# Nanobody design against an AlpA family phage regulatory protein

The target is an AlpA family phage regulatory protein from Alteromonadaceae, possibly a single domain of it. The site is mostly helical, with a few loop residues, and mixes nonpolar and charged side chains.

Target sequence: MTDVTILRLPEVLLKSGSKRSTLWQHIKAGLFVPPIKLGGRSSGFIKHEVDAIIAAHAVGMDDKEVKDLVVKLVEKRKESASKLLQELVA

Starting nanobody (VHH) sequence: EVQLQASGGGFVQPGGSLRLSCAASGYDLSDLNIGWFRQAPGKEREFVSAIGTPLVSVTYYADSVKGRFTISRDNSKNTVYLQMNSLRAEDTATYYCAPGYYFPRGRNADDYDYWGQGTQVTVSS

Predicted starting complex, target first:
Amino acid sequence: MTDVTILRLPEVLLKSGSKRSTLWQHIKAGLFVPPIKLGGRSSGFIKHEVDAIIAAHAVGMDDKEVKDLVVKLVEKRKESASKLLQELVA
Amino acid sequence: EVQLQASGGGFVQPGGSLRLSCAASGYDLSDLNIGWFRQAPGKEREFVSAIGTPLVSVTYYADSVKGRFTISRDNSKNTVYLQMNSLRAEDTATYYCAPGYYFPRGRNADDYDYWGQGTQVTVSS
């Protein structure tokens, strides 16, 4: 978690080639990672998570495989935060 | 707004070759899956070929172009190429490149919003 790049919505739409409504439908369906809140009304996406989903499509993963990947990415997001907190408390 | 720019089209005889280029200024194409589509007058835009990010290094081709077209990427020039050999009259179309998922269900052009200008390829004797 030492090198996290944040993408904003316009760049995510570009990378996926998607309309805004389509991206939101994919997030709702579990086919894309949810954004993270950056404070105030700002949101962003974690670049390596977005890139993983794009790579998954490149290798021909189906919807079930992409949904499983999204679950793993979100779990990894929490695990990384927990490890950092453990290092700071210890 | 960033759009991918296709170039390199032209007029060519059957059996000839052309190389198309897909570029964008101000954006690193190595972060994108890039697909080529083509559209002949009165027809729907159809999938031609796609290349994955360098991380994955995969390519796909429509059956109608397999063995004749080669997609490639030159990251030092921030460009994706479509080498078209053994061209036929049926290859006449406007060719577009765009970012997107493309694999395996990304072949429906209606799902995409980021089309730049196309480049015309005309194959005629």

Numbering is sequential along each chain and follows no antibody scheme. None of these binders has been made or assayed; structures and binding effects alike are computed. Each variant is built from and compared with the parent sequence, the best design up to that point.

1. At a quick pass, Tyr101His seems neutral for predicted binding. Tyr101, in the binder's CDR3, rests against target Ser16, Phe32, Ile54 and His57, whereas the smaller histidine keeps no lasting contact. Binder Arg105 also trades its salt bridge with target Asp63 for contact with Asp62. The contacts do not explain why these losses are tolerated. The parent sequence stays as it is.

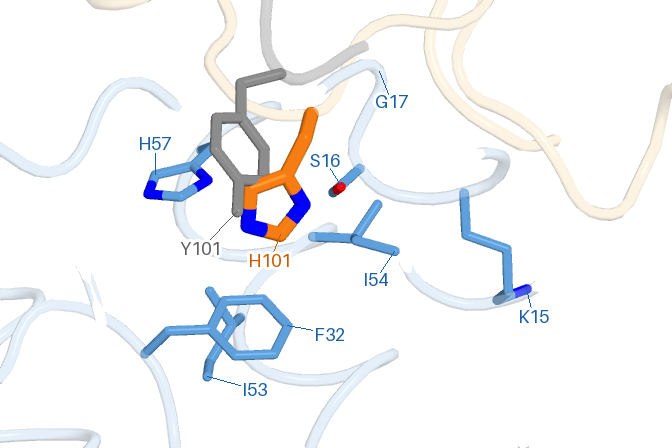
Tyr101His near target Ser16, Phe32, Ile54 and His57, with the old side chain gray, the new one orange and target residues blue. In every panel, a dashed line is a polar contact in that particular model; the discussion ignores those that don't recur across predictions.

2. Consider Leu32Val: relative to the parent sequence, predicted affinity is lowered. Leu32 in CDR1 lies against target Lys15, and with valine the binder has no reliable placement. Lysine's hydrocarbon stem offers a nonpolar surface, which the shorter, beta-branched valine may struggle to reach. Leucine stays.

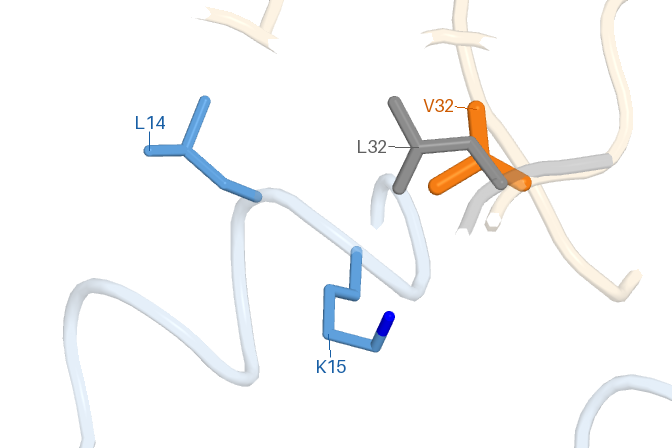
Leu32Val beside target Leu14 and Lys15.

3. The variant with Val56Gly and Arg105Ala is modelled as a severely compromised binder. In the parent sequence, Val56 in CDR2 covers target Ala55, Ala58 and Val59, while binder Arg105 pairs with target Asp63. The variant's bound position is uncertain. Losing either the nonpolar contact or the salt bridge could be responsible, and neither substitution is kept.

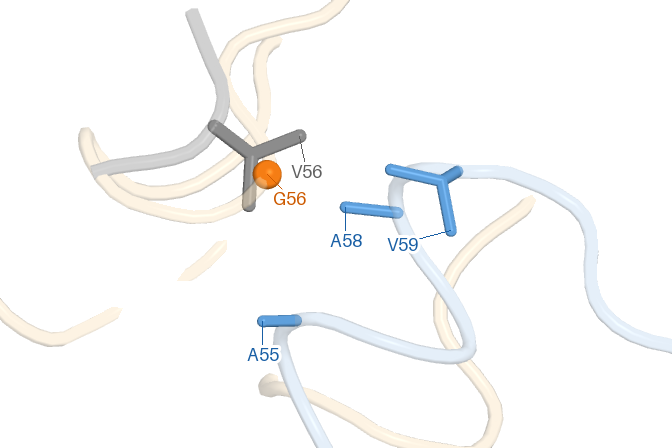
Val56Gly laid onto the earlier design's pose, with target Ala55, Ala58 and Val59.

4. Basically, Pro104Phe with Tyr114Leu pushes predicted binding upward. In CDR3, Pro104 only grazes target His57, whereas phenylalanine settles against target Ala58. Binder Leu114 gives up the tyrosine's contacts with target Leu13 and Leu14, and binder Asn33 loses its hydrogen bond to the backbone of target Ile54. The new ring may bury enough nonpolar surface to outweigh these losses, though the two effects cannot be separated. Both substitutions enter the parent sequence.

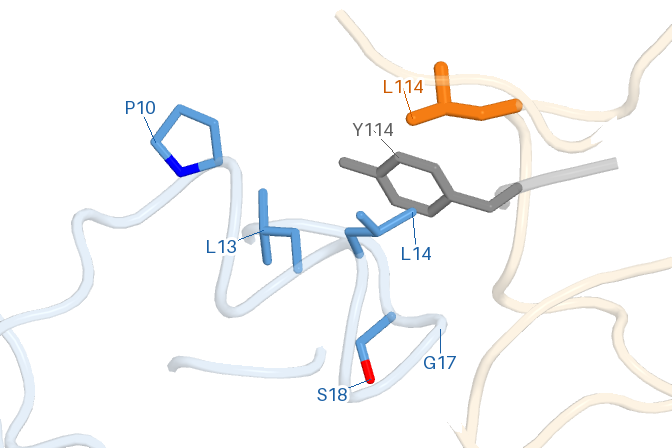
Tyr114Leu near target Pro10, Leu13 and Leu14.

5. Summary for Gly106Asn: a predicted setback. Neither residue at this CDR3 position holds a contact with the target, and binder Leu114 actually gains one with target Leu14, so the contacts do not account for the result. Glycine may permit a loop shape that is harder for asparagine to adopt. It is retained.

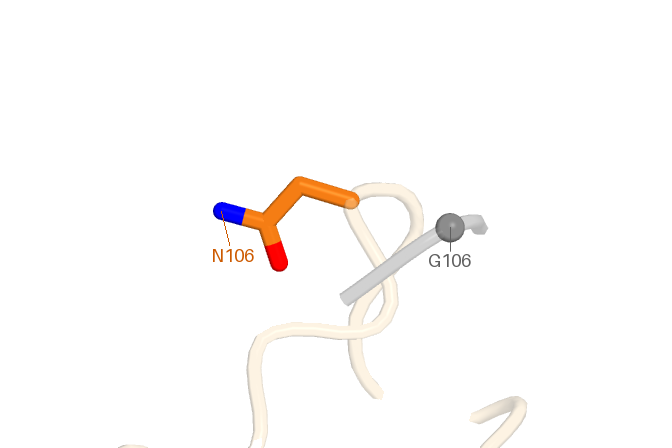
Gly106Asn, with no target residue close enough to draw.

6. At first look, Pro99Leu with Gly100Asp seems to hurt predicted binding badly. In CDR3, Pro99 sits on target Leu14, and Gly100 skims the target from Leu14 to Gly17. No dependable complex emerges for the variant. There may be little room for a charged side chain here, or the loop may need proline's rigidity. Both substitutions are dropped.

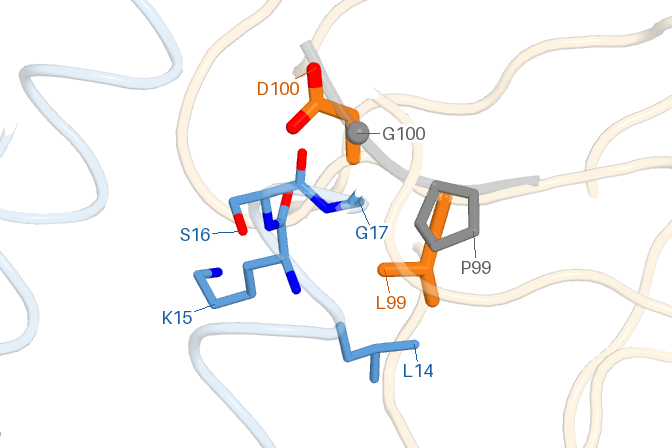
Pro99Leu and Gly100Asp laid onto the earlier design's pose, with target Leu14 through Gly17.

7. Consider Asn33Ser with Gly106Asn: computed affinity falls below that of the parent sequence. Asn33 in CDR1 brushes target Ile54 and Ala58, serine brushes only Ile54, and binder position 106 still lacks a steady partner. Binder Phe104 and Arg105 gain contact with target His57, while a backbone hydrogen bond to target Lys19 passes from binder Asp111 to Asp110. Gly106Asn is unfavorable alone and may explain the decline. Neither substitution is carried forward.

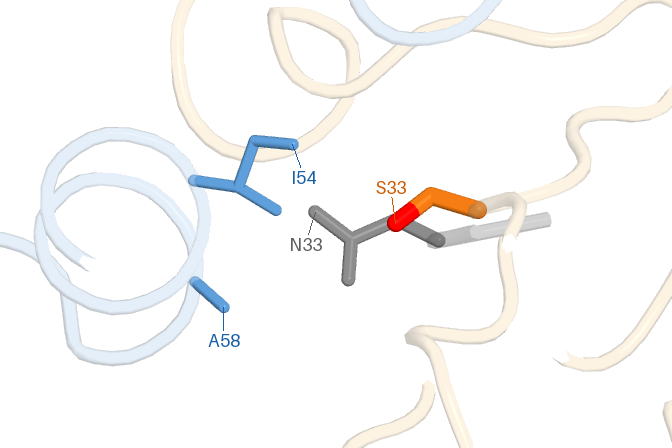
Asn33Ser beside target Ile54 and Ala58.

8. The variant with Arg105Glu and Asp113Asn behaves as a much weaker binder in the prediction. In the parent CDR3, Arg105 hydrogen-bonds to the backbone of target Met61, and Asp113 lies against target Lys19. The variant cannot be placed with confidence. Glutamate may be repelled by nearby target Asp62 and Asp63, and removing a negative charge beside Lys19 could also be costly. The parent sequence is unchanged.

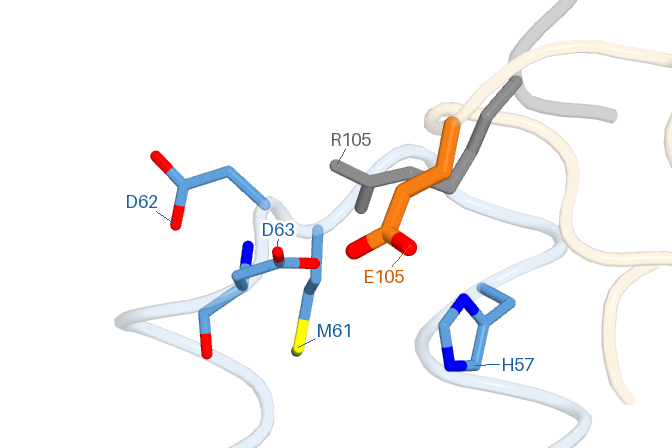
Arg105Glu laid onto the earlier design's pose, with target His57, Met61, Asp62 and Asp63.

9. Put simply, Leu32Ser pushes predicted binding sharply downward. Leucine's contact with target Lys15 gives way to a poorly defined complex. Serine is both short and polar, and together with the valine result this suggests that the position needs reach as well as nonpolar character. Leucine is kept.

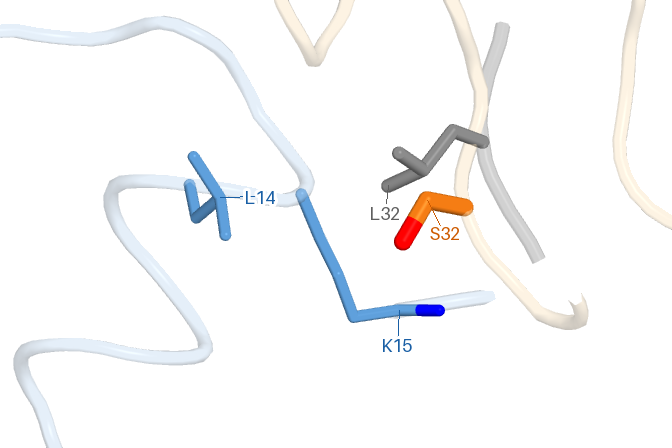
Leu32Ser beside target Leu14 and Lys15.

10. Summary for Tyr27Ser with Tyr102Val: a large predicted setback. Tyr27 in CDR1 hydrogen-bonds to target Glu11 and lies across Glu11 and Leu14, while Tyr102 in CDR3 both touches and hydrogen-bonds to target His26. The variant finds no convincing arrangement on the target. The small replacements probably cannot span the same gaps, but either could dominate the loss. Both are discarded.

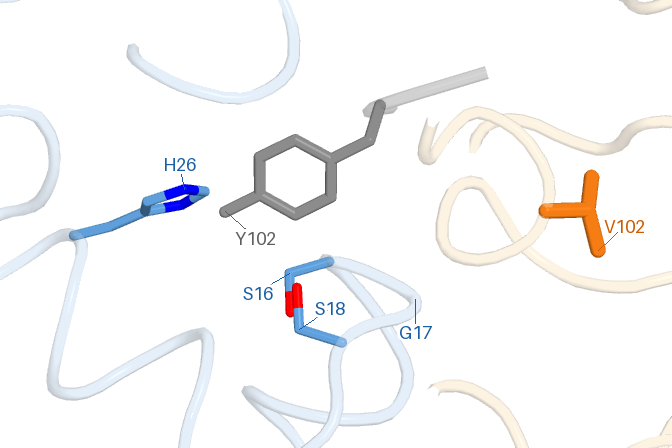
Tyr102Val laid onto the earlier design's pose, with target Ser16, Gly17, Ser18 and His26.

11. On a quick reading, Arg105Gly with Asp111Asn seems to hurt modelled binding greatly. Binder Arg105 bonds to the backbone of target Met61; binder Asp111 touches target Thr22 and shares a backbone-to-backbone hydrogen bond with target Lys19. The variant's contacts cannot be reliably assigned. Asparagine could in principle keep a backbone bond, which makes the lost arginine or a looser CDR3 plausible causes, though neither is isolated. The parent sequence stands.

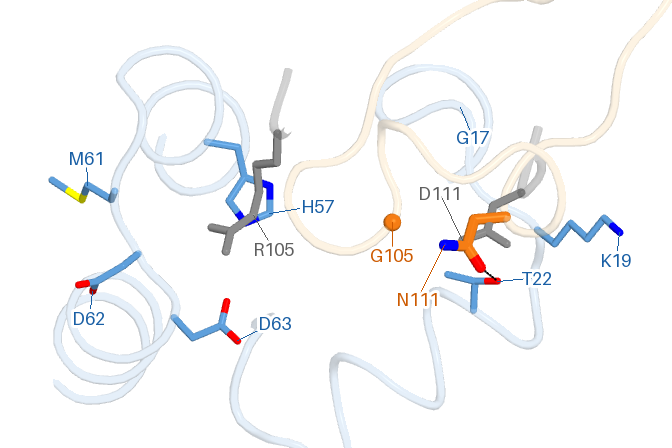
Arg105Gly and Asp111Asn with target Lys19, Thr22, His57, Met61 and Asp63.

12. Consider Tyr27Phe with Leu32Asn: expected affinity is far below that of the parent sequence. Phenylalanine lacks the hydroxyl that bonds to target Glu11, and asparagine puts a polar amide where leucine meets target Lys15. The binding geometry becomes uncertain. This fits the other losses at binder position 32, so the hydroxyl's own value remains unknown. Neither substitution is kept.

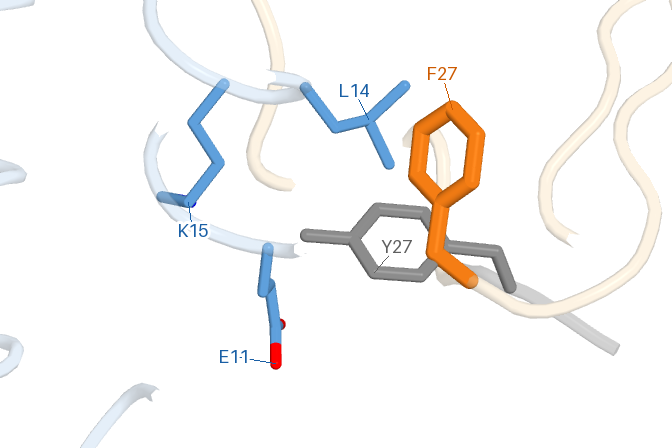
Tyr27Phe laid onto the earlier design's pose, with target Glu11, Leu14 and Lys15.

13. The variant with Asn33Ser and Tyr112Asn is modelled as an improved binder. Tyr112 in CDR3 leans on target Gly17, which asparagine only grazes, and binder Ser33 keeps a faint contact with target Ile54. Binder Phe104 and Arg105 gain target His57, binder Leu114 gains target Leu14, and binder Asp111 loses its backbone bond to target Lys19. CDR3 may settle more favorably, but several of these shifts also occur in variant 7, so they are an incomplete explanation. Both substitutions join the parent sequence.

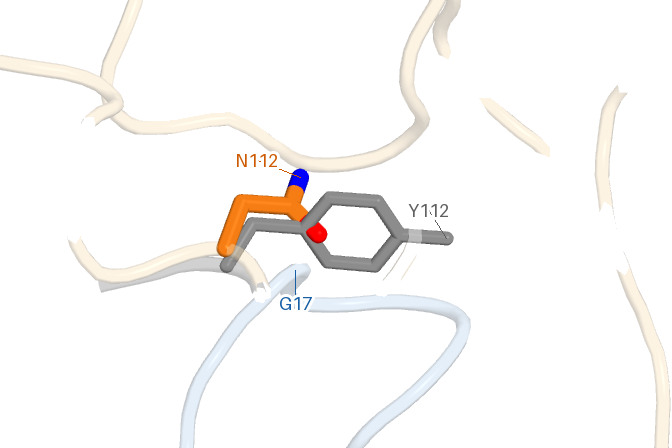
Tyr112Asn beside target Gly17.

14. Basically, Pro99Arg with Tyr101Gly drives predicted binding far downward. Binder Pro99 now lightly touches target Leu14 and Gly17, while binder Tyr101 still meets target Ser16, Phe32, Ile54 and His57. The variant has no trustworthy bound structure. Arginine may crowd the interface, and glycine removes the ring altogether, unlike the tolerated histidine. Either could unsettle CDR3, and both are dropped.

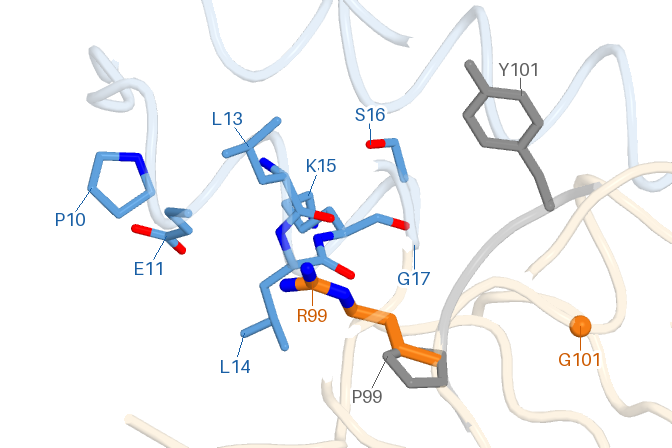
Pro99Arg and Tyr101Gly laid onto the earlier design's pose, with target Leu14, Lys15, Ser16 and Gly17.

15. Summary for Tyr102Met with Asp113Tyr: a predicted improvement. In this parent sequence, Tyr102 rests on target Gly17, whereas the flexible methionine lies against target His26. Binder Asp113 has no steady partner by now, and tyrosine there brushes target Leu13, Gly17 and Ser18. A better surface fit may offset the loss of a salt bridge between binder Arg107 and target Asp63. The gain belongs to the pair, and both are carried forward.

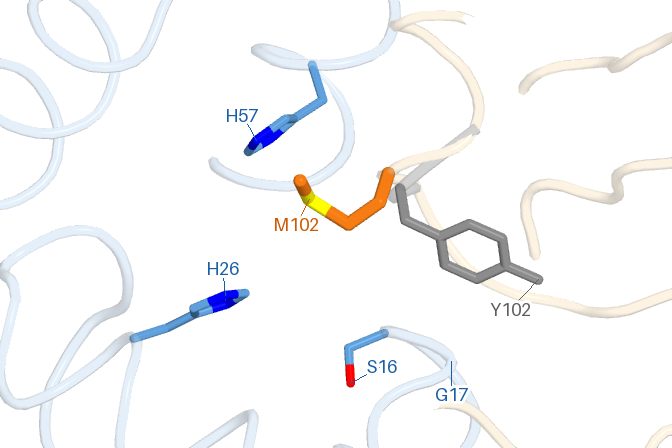
Tyr102Met near target Ser16, Gly17, His26 and His57.

16. At a quick pass, Val56Gly seems to hurt predicted binding severely. Binder Val56 sits against target Ala55, and with glycine the complex is no longer well defined. Removing the side chain probably uncovers a nonpolar patch and may loosen CDR2. This substitution could therefore be enough to explain variant 3, although the parent sequence differs. Valine stays.

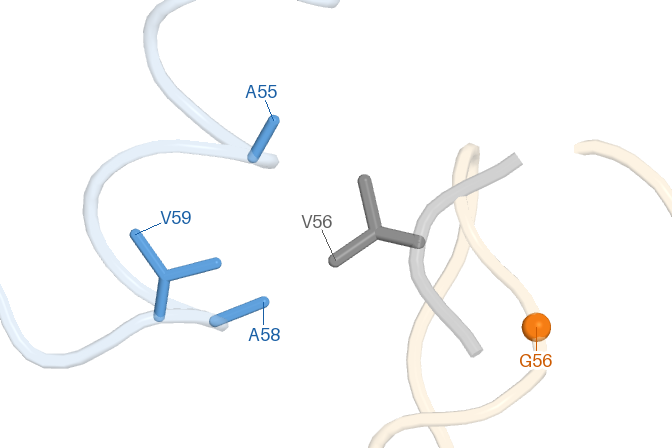
Val56Gly laid onto the earlier design's pose, with target Ala55, Ala58 and Val59.

17. Consider Asp31Glu: relative to the parent sequence, predicted affinity is raised. Asp31 in CDR1 has a backbone hydrogen bond to target Lys15 but sits near the like charge of target Glu11. Glutamate keeps that bond and forms salt bridges with target Lys15 and Lys47, as aspartate does in the starting design. Its extra methylene plausibly restores that reach, outweighing a close approach to target Asp51 and a lost hydrogen bond from binder Arg105 to target His57. The substitution is adopted.

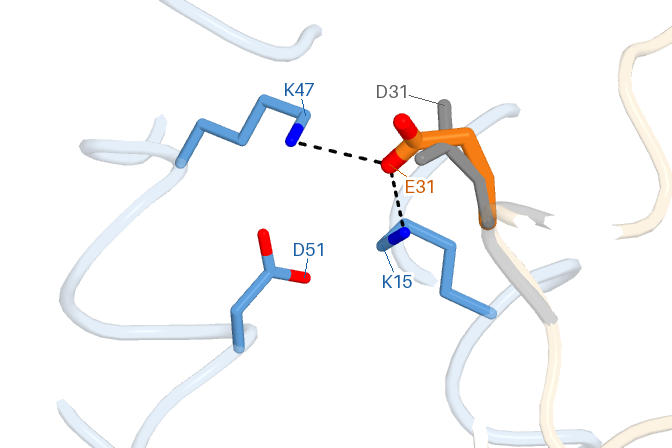
Asp31Glu with target Lys15, Lys47 and Asp51.

18. The variant with Tyr101Trp and Asp111Gly is computed to be a heavily compromised binder. Binder Tyr101 nestles among target Ser16, Phe32, Ile54 and His57, while binder Asp111 hardly reaches target Lys19. No clear binding mode emerges for the variant. Tryptophan may be too bulky for that space, or glycine may make CDR3 too flexible. Neither is kept.

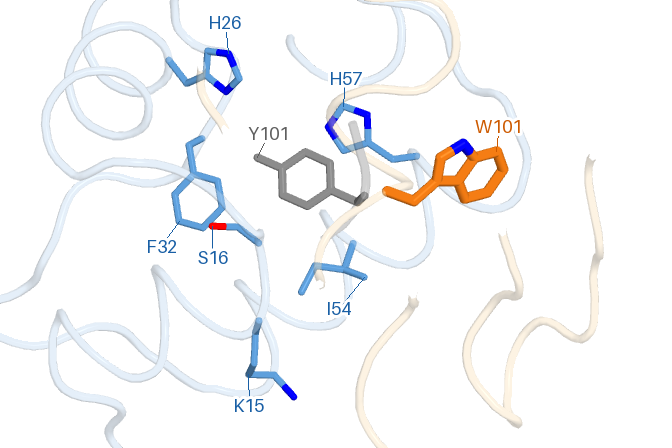
Tyr101Trp near target Ser16, His26, Phe32, Ile54 and His57.

The best design overall is variant 17, which carries Asp31Glu, Asn33Ser, Tyr102Met, Pro104Phe, Tyr112Asn, Asp113Tyr and Tyr114Leu. It is predicted to bind far better than the starting design, and its interface is modelled with confidence.

Final sequence: EVQLQASGGGFVQPGGSLRLSCAASGYDLSELSIGWFRQAPGKEREFVSAIGTPLVSVTYYADSVKGRFTISRDNSKNTVYLQMNSLRAEDTATYYCAPGYMFFRGRNADDNYLWGQGTQVTVSS

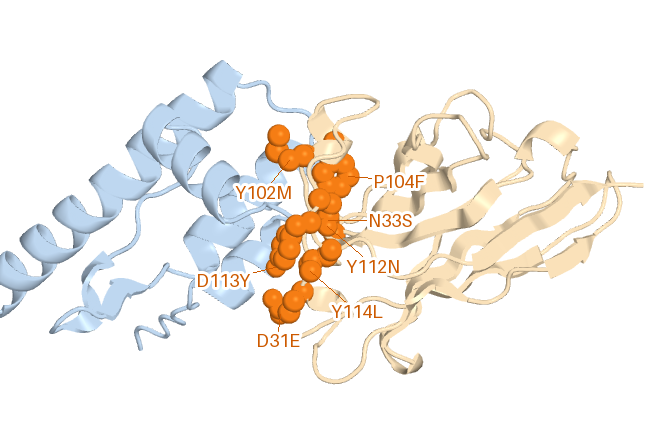
The whole final complex, with the target pale blue, the binder pale orange and side chains that differ from the start as orange spheres.

The predictions favor a binder that covers two largely nonpolar patches. Around target Leu14 and Lys15, binder Val2, Tyr27, Leu32, Pro99 and Leu114 supply the contact. Along the target helix from Ile54 to Ala58, binder Val56, Val58, Tyr101 and Phe104 do so, with a hydrogen bond from binder Tyr60 to the target backbone. Single substitutions give the clearest support for a long nonpolar side chain at binder position 32 and for keeping valine at 56. Tyrosine suits position 101, although histidine does about as well in the starting design.

Beside these patches, the predictions favor complementary charge: binder Glu31 for target Lys15 and Lys47 and, less certainly, binder Arg105 for target Asp63. Binder Ser33, Met102, Phe104, Asn112, Tyr113 and Leu114 are supported only as members of pairs.

The predictions argue against short or polar residues at binder position 32, glycine at 56 and asparagine in place of Gly106. On paired evidence alone, they also discourage replacing binder Tyr27, Arg105 or Asp111, enlarging Pro99 or Gly100, and putting glycine or tryptophan at 101.